The target is the small acid-soluble spore protein SspI from Cohnella.

Target sequence: MKSTMSLREAIIYRVKDNSRDELREVIQDSVGNAEVLLPGLGVLFEMIWTHSPDEDRERMVKVLYEQIHKDDSAKSI

Starting nanobody (VHH), numbered sequentially rather than by an antibody scheme: QVQLQESGGGLVQAGGSLTLSCAVSGLTSDNYAIGWFRQAPGKEREFVAAIRLNGGRTYYTDSVKGRFTISRDNAKNTVFLQMNSLKPEDTAVYYCAALAPGELLSVRRPENYDYWGQGTQVTVSS

A model of the two together, with the target as the first chain:
């Protein structure tokens, strides 16, 4: 048996029995929390991205781009 | 060192109310959650309610929604479980526990909690 797990393996093992409500909660609880919690969220995002259709991926990228550039609209005036 | 002490348990008739208190000390940040769990004789410890100390988000098991309220008094480092409309099936030893910060740890799972109080008995007679 492996005594040391990769981050991906550890995160998958930790959430494998979570209900859909629990998955929503652990994601939500990580938002705006200590930065040490971000790598776990990254593993979950990787899984979501990898298994999402292109339409959903574009929607996610659009939201991300708009948030990163939200201050650019103030420059047009 | 994180320490938790429950109080407020007792005997109450069905339909009655009780308030449990959890005195919490030794927290090193506001990133903990405080949870209430209960264990009836011959059963596994089960989740009742939890509160995240940063932001105050609350969680409840379905069977207590609308009847129980978890809250916090910041000035006293105390977490409360207000229990209304009590039923005989609420009879159990109630434990408070502290969940230290960690990646993607569900507040609903007792195995995620590192620190536990000694428990307080709640008995609801029919």
């Amino acid at each position: 048996m492996k005594s040391t797990m990769s981050l991906r393996e550890a995160i998958i093992y930790r959430v494998k029995d979570n209900s859909r409500d629990e998955l929503r909660e652990v994601i939500q609880d990580s938002v705006g929390n200590a930065e040490v919690l971000l790598p776990g969220l990254g593993v979950l995002f990787e899984m979501i991205w990898t298994h999402s259709p292109d339409e959903d991926r574009e929607r996610m990228v659009k939201v991300l781009y708009e948030q990163i550039h939200k201050d650019d609209s103030a420059k047009s005036i | 060192q994180v320490q938790l002490q429950e109080s407020g348990g007792g005997l109450v008739q069905a339909g009655g109310s009780l308030t449990l208190s959890c005195a919490v000390s030794g927290l090193t940040s506001d990133n903990y959650a405080i949870g209430w769990f209960r264990q009836a004789p011959g059963k596994e410890r089960e989740f009742v309610a939890a509160i995240r100390l940063n932001g105050g988000r609350t969680y409840y098991t379905d069977s207590v929604k609308g009847r129980f309220t978890i809250s916090r008094d910041n000035a006293k480092n105390t977490v409360f479980l207000q229990m209304n409309s009590l039923k005989p099936e609420d009879t159990a030893v109630y434990y408070c526990a502290a969940l230290a910060p960690g990646e993607l740890l569900s507040v609903r799972r007792p195995e995620n909690y590192d620190y536990w109080g000694q428990g307080t008995q709640v008995t609801v007679s029919s």

Every structure and outcome described here is a computational prediction, and none is a laboratory measurement.

For L104P, in the binder's CDR3, the predicted binding verdict is strongly unfavorable. Leu104 of the starting design lies against a hydrophobic patch formed by target Ile11, Val15, Val26, Gly40 and Leu44. With proline, which is shorter and restricts the backbone, no reliable bound arrangement emerges. The starting design remains the incumbent.

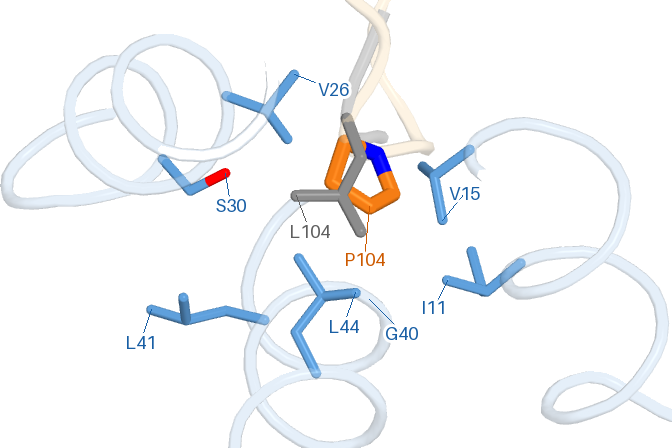
Close-up of L104P near target Ile11, Val15, Val26 and Leu44, with the old side chain gray, the new one orange and target residues blue. Dashes in these pictures mark polar contacts in a single prediction; the discussion ignores those that don't recur across predictions.

Next to the incumbent, the G102H+L104P+L105S candidate is predicted to bind better. In CDR3, Pro104 now rests against target Ser30 and Gly40, Ser105 adds a hydrogen bond to target Arg14, and His102 only grazes target Val36 and Leu37. Binder Asn31 and Pro101 reach target Ala34, while binder Glu103 moves from target Leu37 toward Ile11. Since proline alone fares badly, the substitutions appear to cooperate in reseating the loop. All three are carried forward.

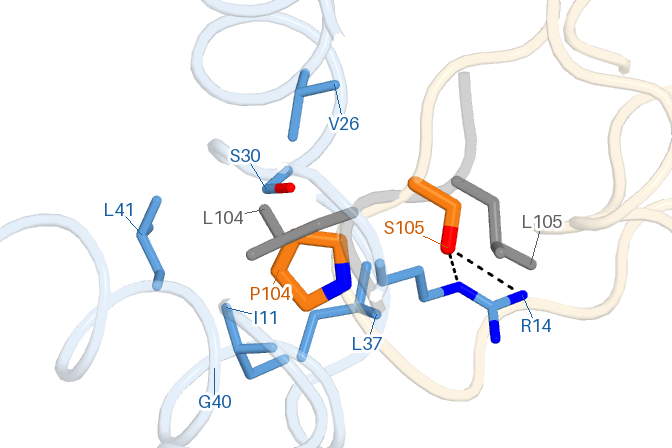
L104P and L105S, with target Ile11, Arg14, Ser30 and Gly40.

Our calculations indicate that the reversion P104L strongly disfavors complex formation. Leucine recovers its original hydrophobic contacts, but binder Pro101 leaves target Ala34 and binder Ser105 loses its hydrogen bond to target Arg14. In this background, the loop shape set by proline seems to matter more than filling the patch. Pro104 stays.

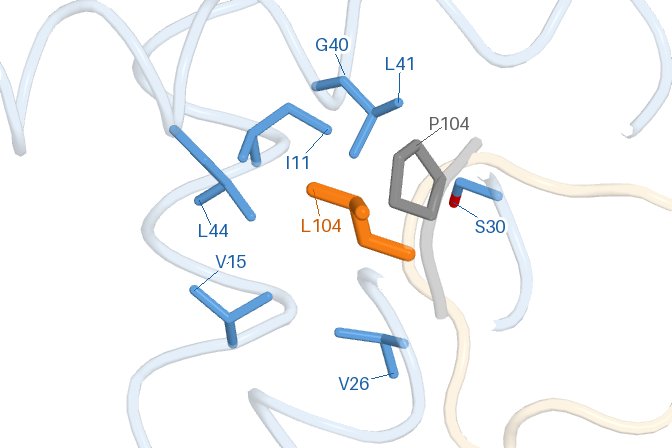
P104L, with target Ile11, Val15, Val26, Gly40 and Leu44.

In silico, P104A should lower affinity for the target. Alanine contacts target Ile11 in place of Ser30 and Gly40, and the neighboring binder Glu103 loses its salt bridge with target Arg14. A small side chain does not suffice, which suggests that the proline ring itself contributes. The incumbent stands.

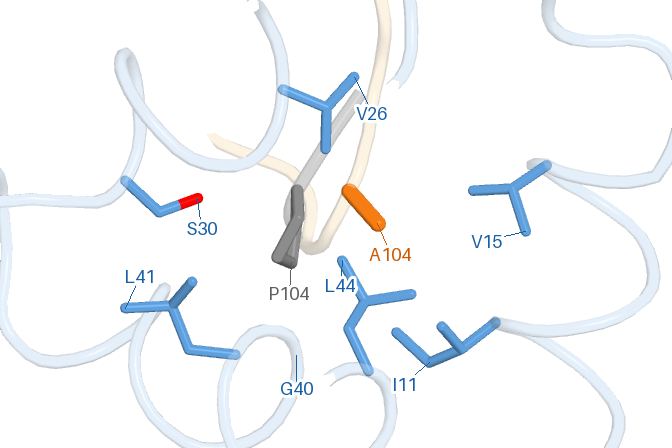
P104A, with target Ile11, Ser30 and Gly40.

Once P101V is introduced into CDR3, the modelled interaction weakens. Valine meets target Leu37 instead of Ala34. Although binder Pro104 gains contact with target Leu41 and Leu44, binder Ser105 and Ser106 lose their hydrogen bonds to target Arg14 and Glu22, respectively. The added nonpolar contact apparently fails to repay the shift in the loop, and Pro101 is kept.

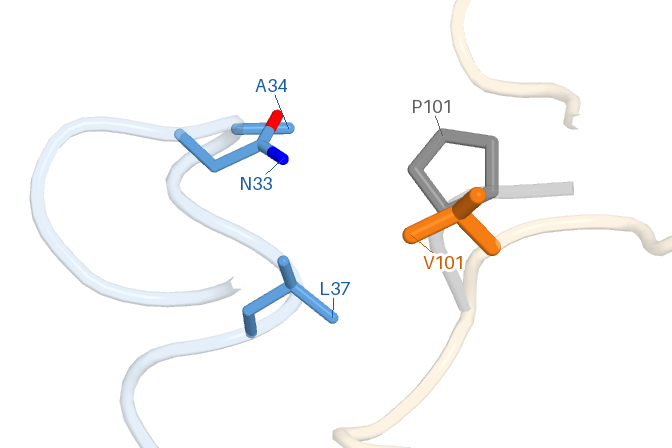
P101V, with target Asn33, Ala34 and Leu37.

The candidate carrying E103M is predicted to outperform the incumbent in binding. Methionine gives up the salt bridge with target Arg14 but still lies along Ile11 and Arg14, and binder Asn112 gains a hydrogen bond to that arginine. A nonpolar side chain plausibly suits the isoleucine and the aliphatic stem of the arginine better than a carboxylate does. This candidate becomes the incumbent.

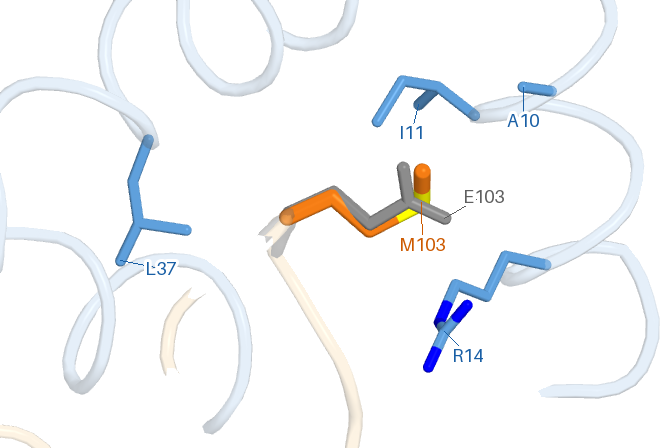
E103M, with target Ala10, Ile11, Arg14 and Leu37.

For N54Q, in CDR2, the computed binding verdict is neutral. Both amides make only marginal contact with Gly32, in a target loop, so the extra methylene finds no new partner. The incumbent keeps Asn54.

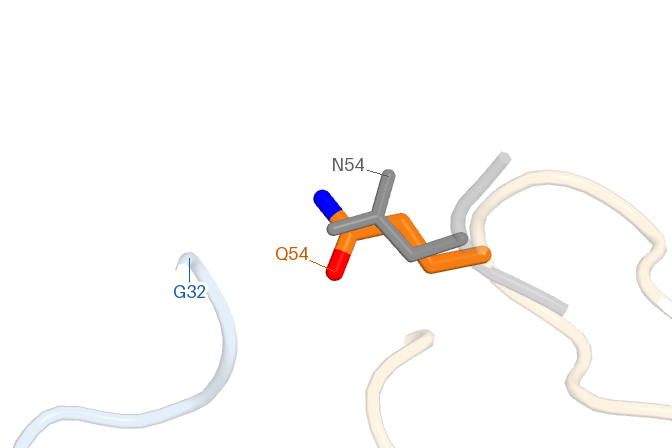
N54Q, with target Gly32.

Compared with the incumbent, the M103L candidate is expected to bind about equally well. Leucine covers target Ile11 and Arg14 as methionine does, although binder Ser105 fits less closely against Arg14. Nonpolar character seems more important here than exact shape. Met103 is retained.

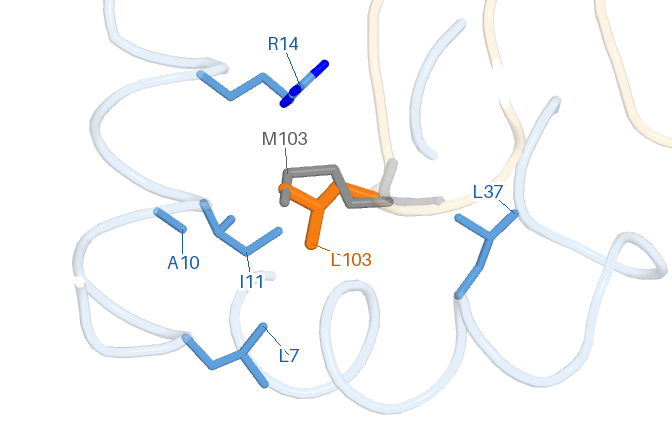
M103L, with target Ile11, Arg14 and Leu37.

Our calculations indicate that P104A, now made alongside Met103, disfavors complex formation. Alanine keeps proline's contact with target Ile11 but not those with Ser30 and Gly40. Binder Met103 moves from target Arg14 toward Leu7, Leu37 and Pro39, and binder Pro101 leaves target Ala34. These knock-on shifts again suggest that Pro104 positions its neighbors, and it remains in place.

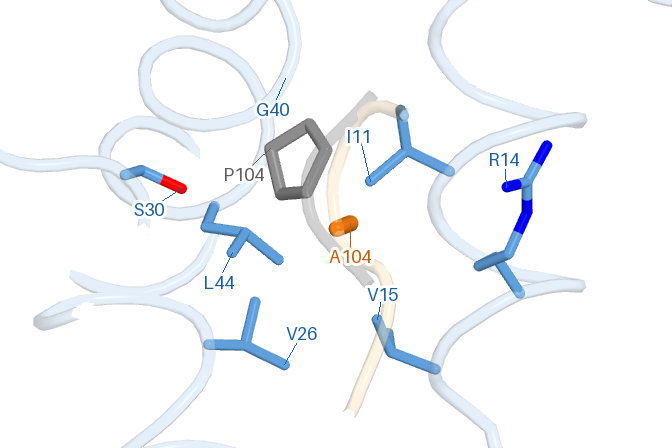
P104A in the Met103 background, with target Ile11, Arg14, Ser30 and Gly40.

In silico, the reversion H102G should reduce affinity. Histidine and glycine both only skim target Val36 and Leu37, and the sole loss is the close fit of binder Ser105 against target Arg14. The contacts explain little of this result; glycine may simply leave the loop too flexible. His102 is kept.

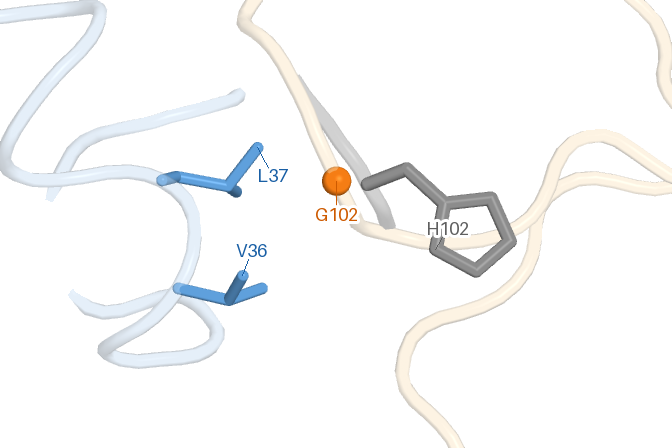
H102G, with target Val36 and Leu37.

With S105G introduced, the predicted interaction persists essentially unaltered. Binder residues 105 and 112 lose their hydrogen bonds to target Arg14, but the backbones of binder Met103 and Pro104 form new ones to it, and binder Arg57 pairs with target Asp29. This compensation may be why the hydroxyl is dispensable. The incumbent retains Ser105.

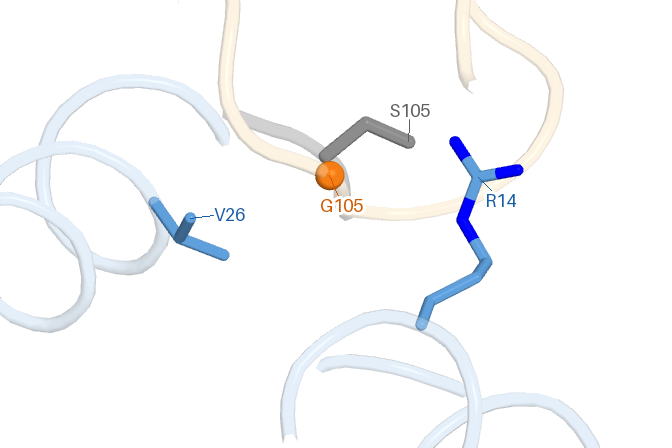
S105G, with target Arg14 and Val26.

The candidate bearing S106D is computed to bind far worse than the incumbent. Ser106, in CDR3, hydrogen-bonds to target Glu22, whereas the aspartate variant yields no dependable pose. Replacing a hydroxyl donor with a negative charge beside a glutamate is a likely cause, and the substitution is discarded.

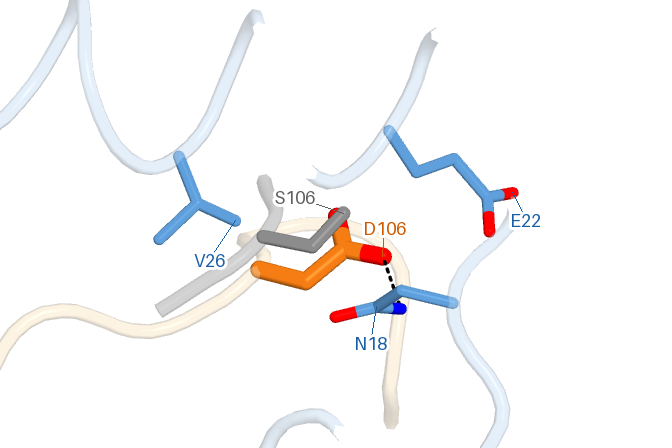
S106D, with target Asn18, Glu22 and Val26.

For S106K, the predicted binding verdict is strongly unfavorable. Lysine could in principle pair with target Glu22 or Glu25, yet no credible complex is obtained. Because both charges fare badly, the site probably depends on the short, precisely placed hydrogen bond from serine to Glu22. Ser106 stays.

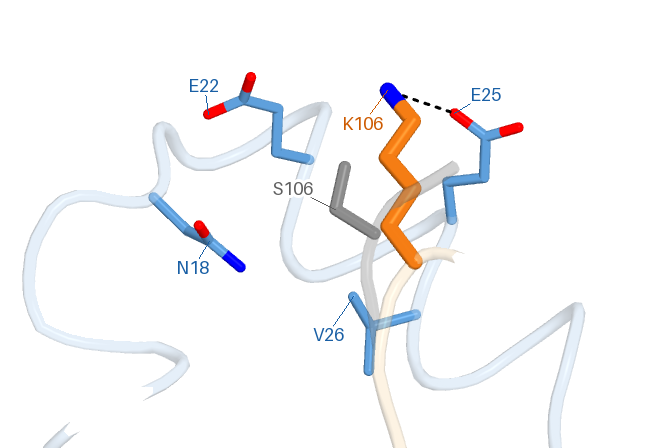
S106K, with target Asn18, Glu22, Glu25 and Val26.

Relative to the incumbent, the M103Q+P104V+S105W candidate is predicted to bind far worse. Gln103 hydrogen-bonds to the backbone of target Val36 and Gly40, Val104 spreads over the patch once covered by leucine, and Trp105 leans on target Arg14. However, binder Pro101 leaves target Ala34, and binder Ser105's and Asn112's hydrogen bonds to Arg14 are gone. The loss cannot be assigned to one substitution, though it agrees with the other replacements of Pro104. None is adopted.

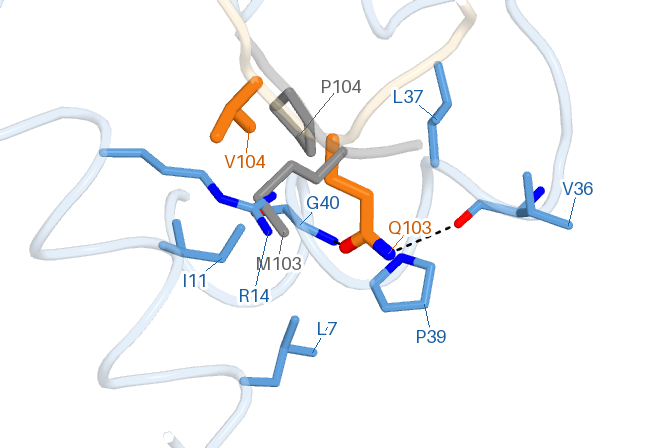
P104V and M103Q, with target Ile11, Arg14, Val36, Leu37 and Gly40.

Our calculations indicate that Y59H+P101A+S106M disfavors complex formation. His59, in CDR2, hydrogen-bonds to target Glu25 and Asp29, but Ala101 loses the contact with target Ala34. Met106 exchanges the hydrogen bond to target Glu22 for packing against Glu22, Glu25 and Val26, so a longer side chain can be accommodated, at least in this combination. The individual effects cannot be separated, and the incumbent is unchanged.

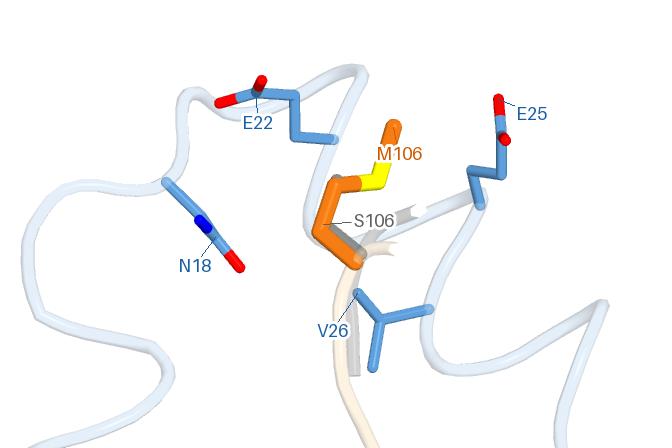
S106M, with target Asn18, Glu22, Glu25 and Val26.

In silico, R108K should lower affinity for the target. Both side chains form a salt bridge from CDR3 to target Glu25, so the contacts do not account for the difference. Arginine's broader guanidinium group may engage the carboxylate more favorably. Arg108 is retained.

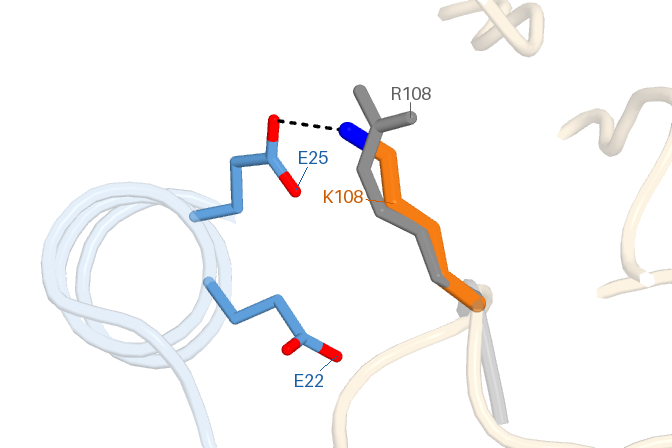
R108K, with target Glu22 and Glu25.

Once Y59S is introduced, the modelled interaction strengthens. Tyr59 lies across target Glu25 and Asp29 and hydrogen-bonds to the latter, whereas serine hydrogen-bonds to Glu25. Binder Arg57 gains a salt bridge with Asp29 and binder Ser106 settles against target Glu22, although binder Asn112 loses a hydrogen bond to target Arg14. Removing the ring may give the polar groups better access to this acidic helix face. This candidate becomes the incumbent.

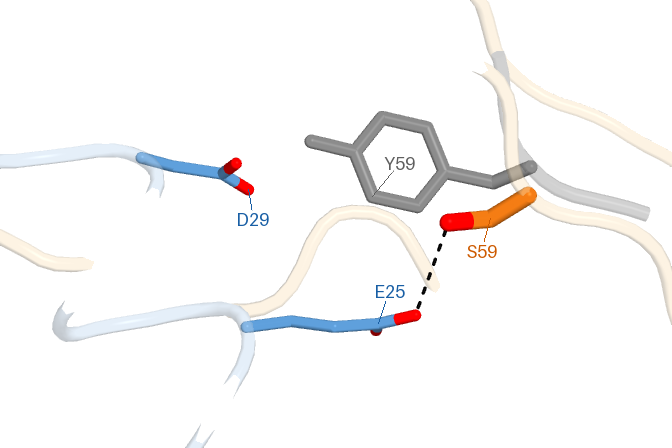
Y59S, with target Glu25 and Asp29.

The candidate carrying R52N, in CDR2, is expected to roughly match the incumbent in binding. Asparagine gives up the salt bridge with target Asp29 and barely reaches Asp29 and Asn33. Meanwhile, binder Arg57 gains a salt bridge with target Glu25 and binder Asn54 meets target Asn33, which may offset the loss. Arg52 is kept.

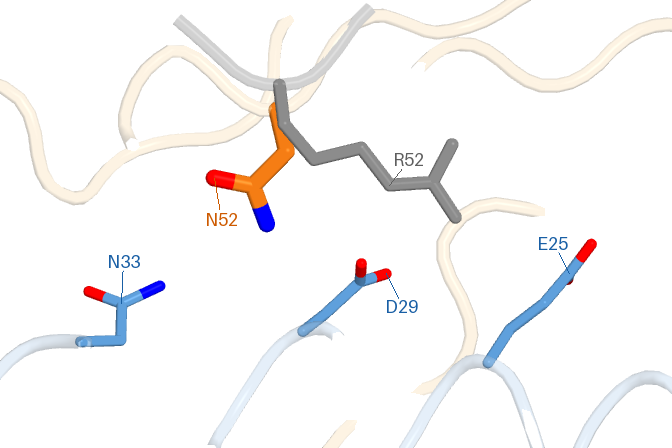
R52N, with target Glu25, Asp29 and Asn33.

For S106V, the computed binding verdict is strongly unfavorable. Valine is compact and uncharged, but it is branched and cannot reproduce serine's hydrogen bond to target Glu22, and no trustworthy pose is found. Every replacement tried here removes that hydroxyl, which supports the inference that it anchors the loop. The substitution is not adopted.

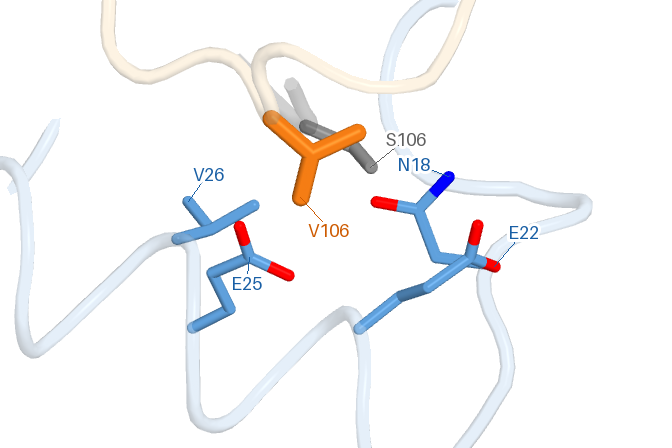
S106V, with target Asn18, Glu22, Glu25 and Val26.

The best design overall carries Y59S+G102H+E103M+L104P+L105S. It is predicted to bind far better than the starting nanobody, although its modelled interface is only moderately confident.

Final sequence: QVQLQESGGGLVQAGGSLTLSCAVSGLTSDNYAIGWFRQAPGKEREFVAAIRLNGGRTSYTDSVKGRFTISRDNAKNTVFLQMNSLKPEDTAVYYCAALAPHMPSSVRRPENYDYWGQGTQVTVSS

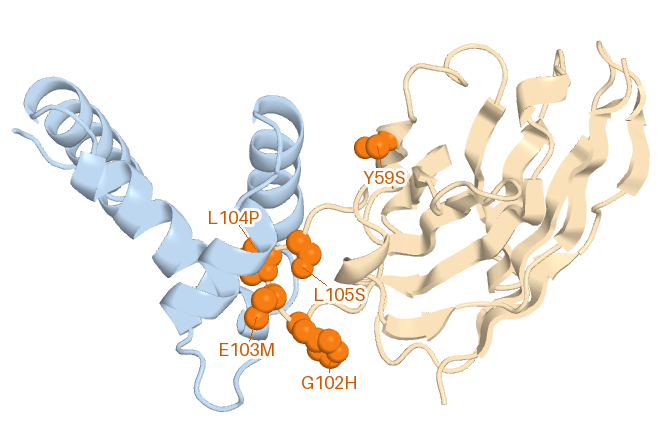
The whole final complex, with the target pale blue, the binder pale orange and side chains that differ from the start as orange spheres.

Against this target, the predictions favor a CDR3 whose shape lets it span a nonpolar helical surface and the adjoining acidic residues. They favor proline at binder position 101, against target Ala34, and at 104, against target Ile11, Leu37 and Gly40. Pro104 is advantageous only in the remodelled loop, where histidine is preferred to glycine at 102 and either serine or glycine serves at 105. Position 103 suits methionine or leucine lying along target Ile11 and Arg14.

On the acidic side, the predictions favor serine at binder position 106 for its hydrogen bond to target Glu22, arginine at 108 for Glu25, and a small hydroxyl side chain at 59, also for Glu25. Binder Arg57 pairs with target Asp29, and binder Arg109 engages target Asp17 and Glu22, though neither is varied here. Binder positions 52 and 54 tolerate the substitutions tried. The changes to avoid are charged or branched residues at 106, lysine at 108, and replacement of either proline in the remodelled loop, even when the new side chain adds hydrophobic contact.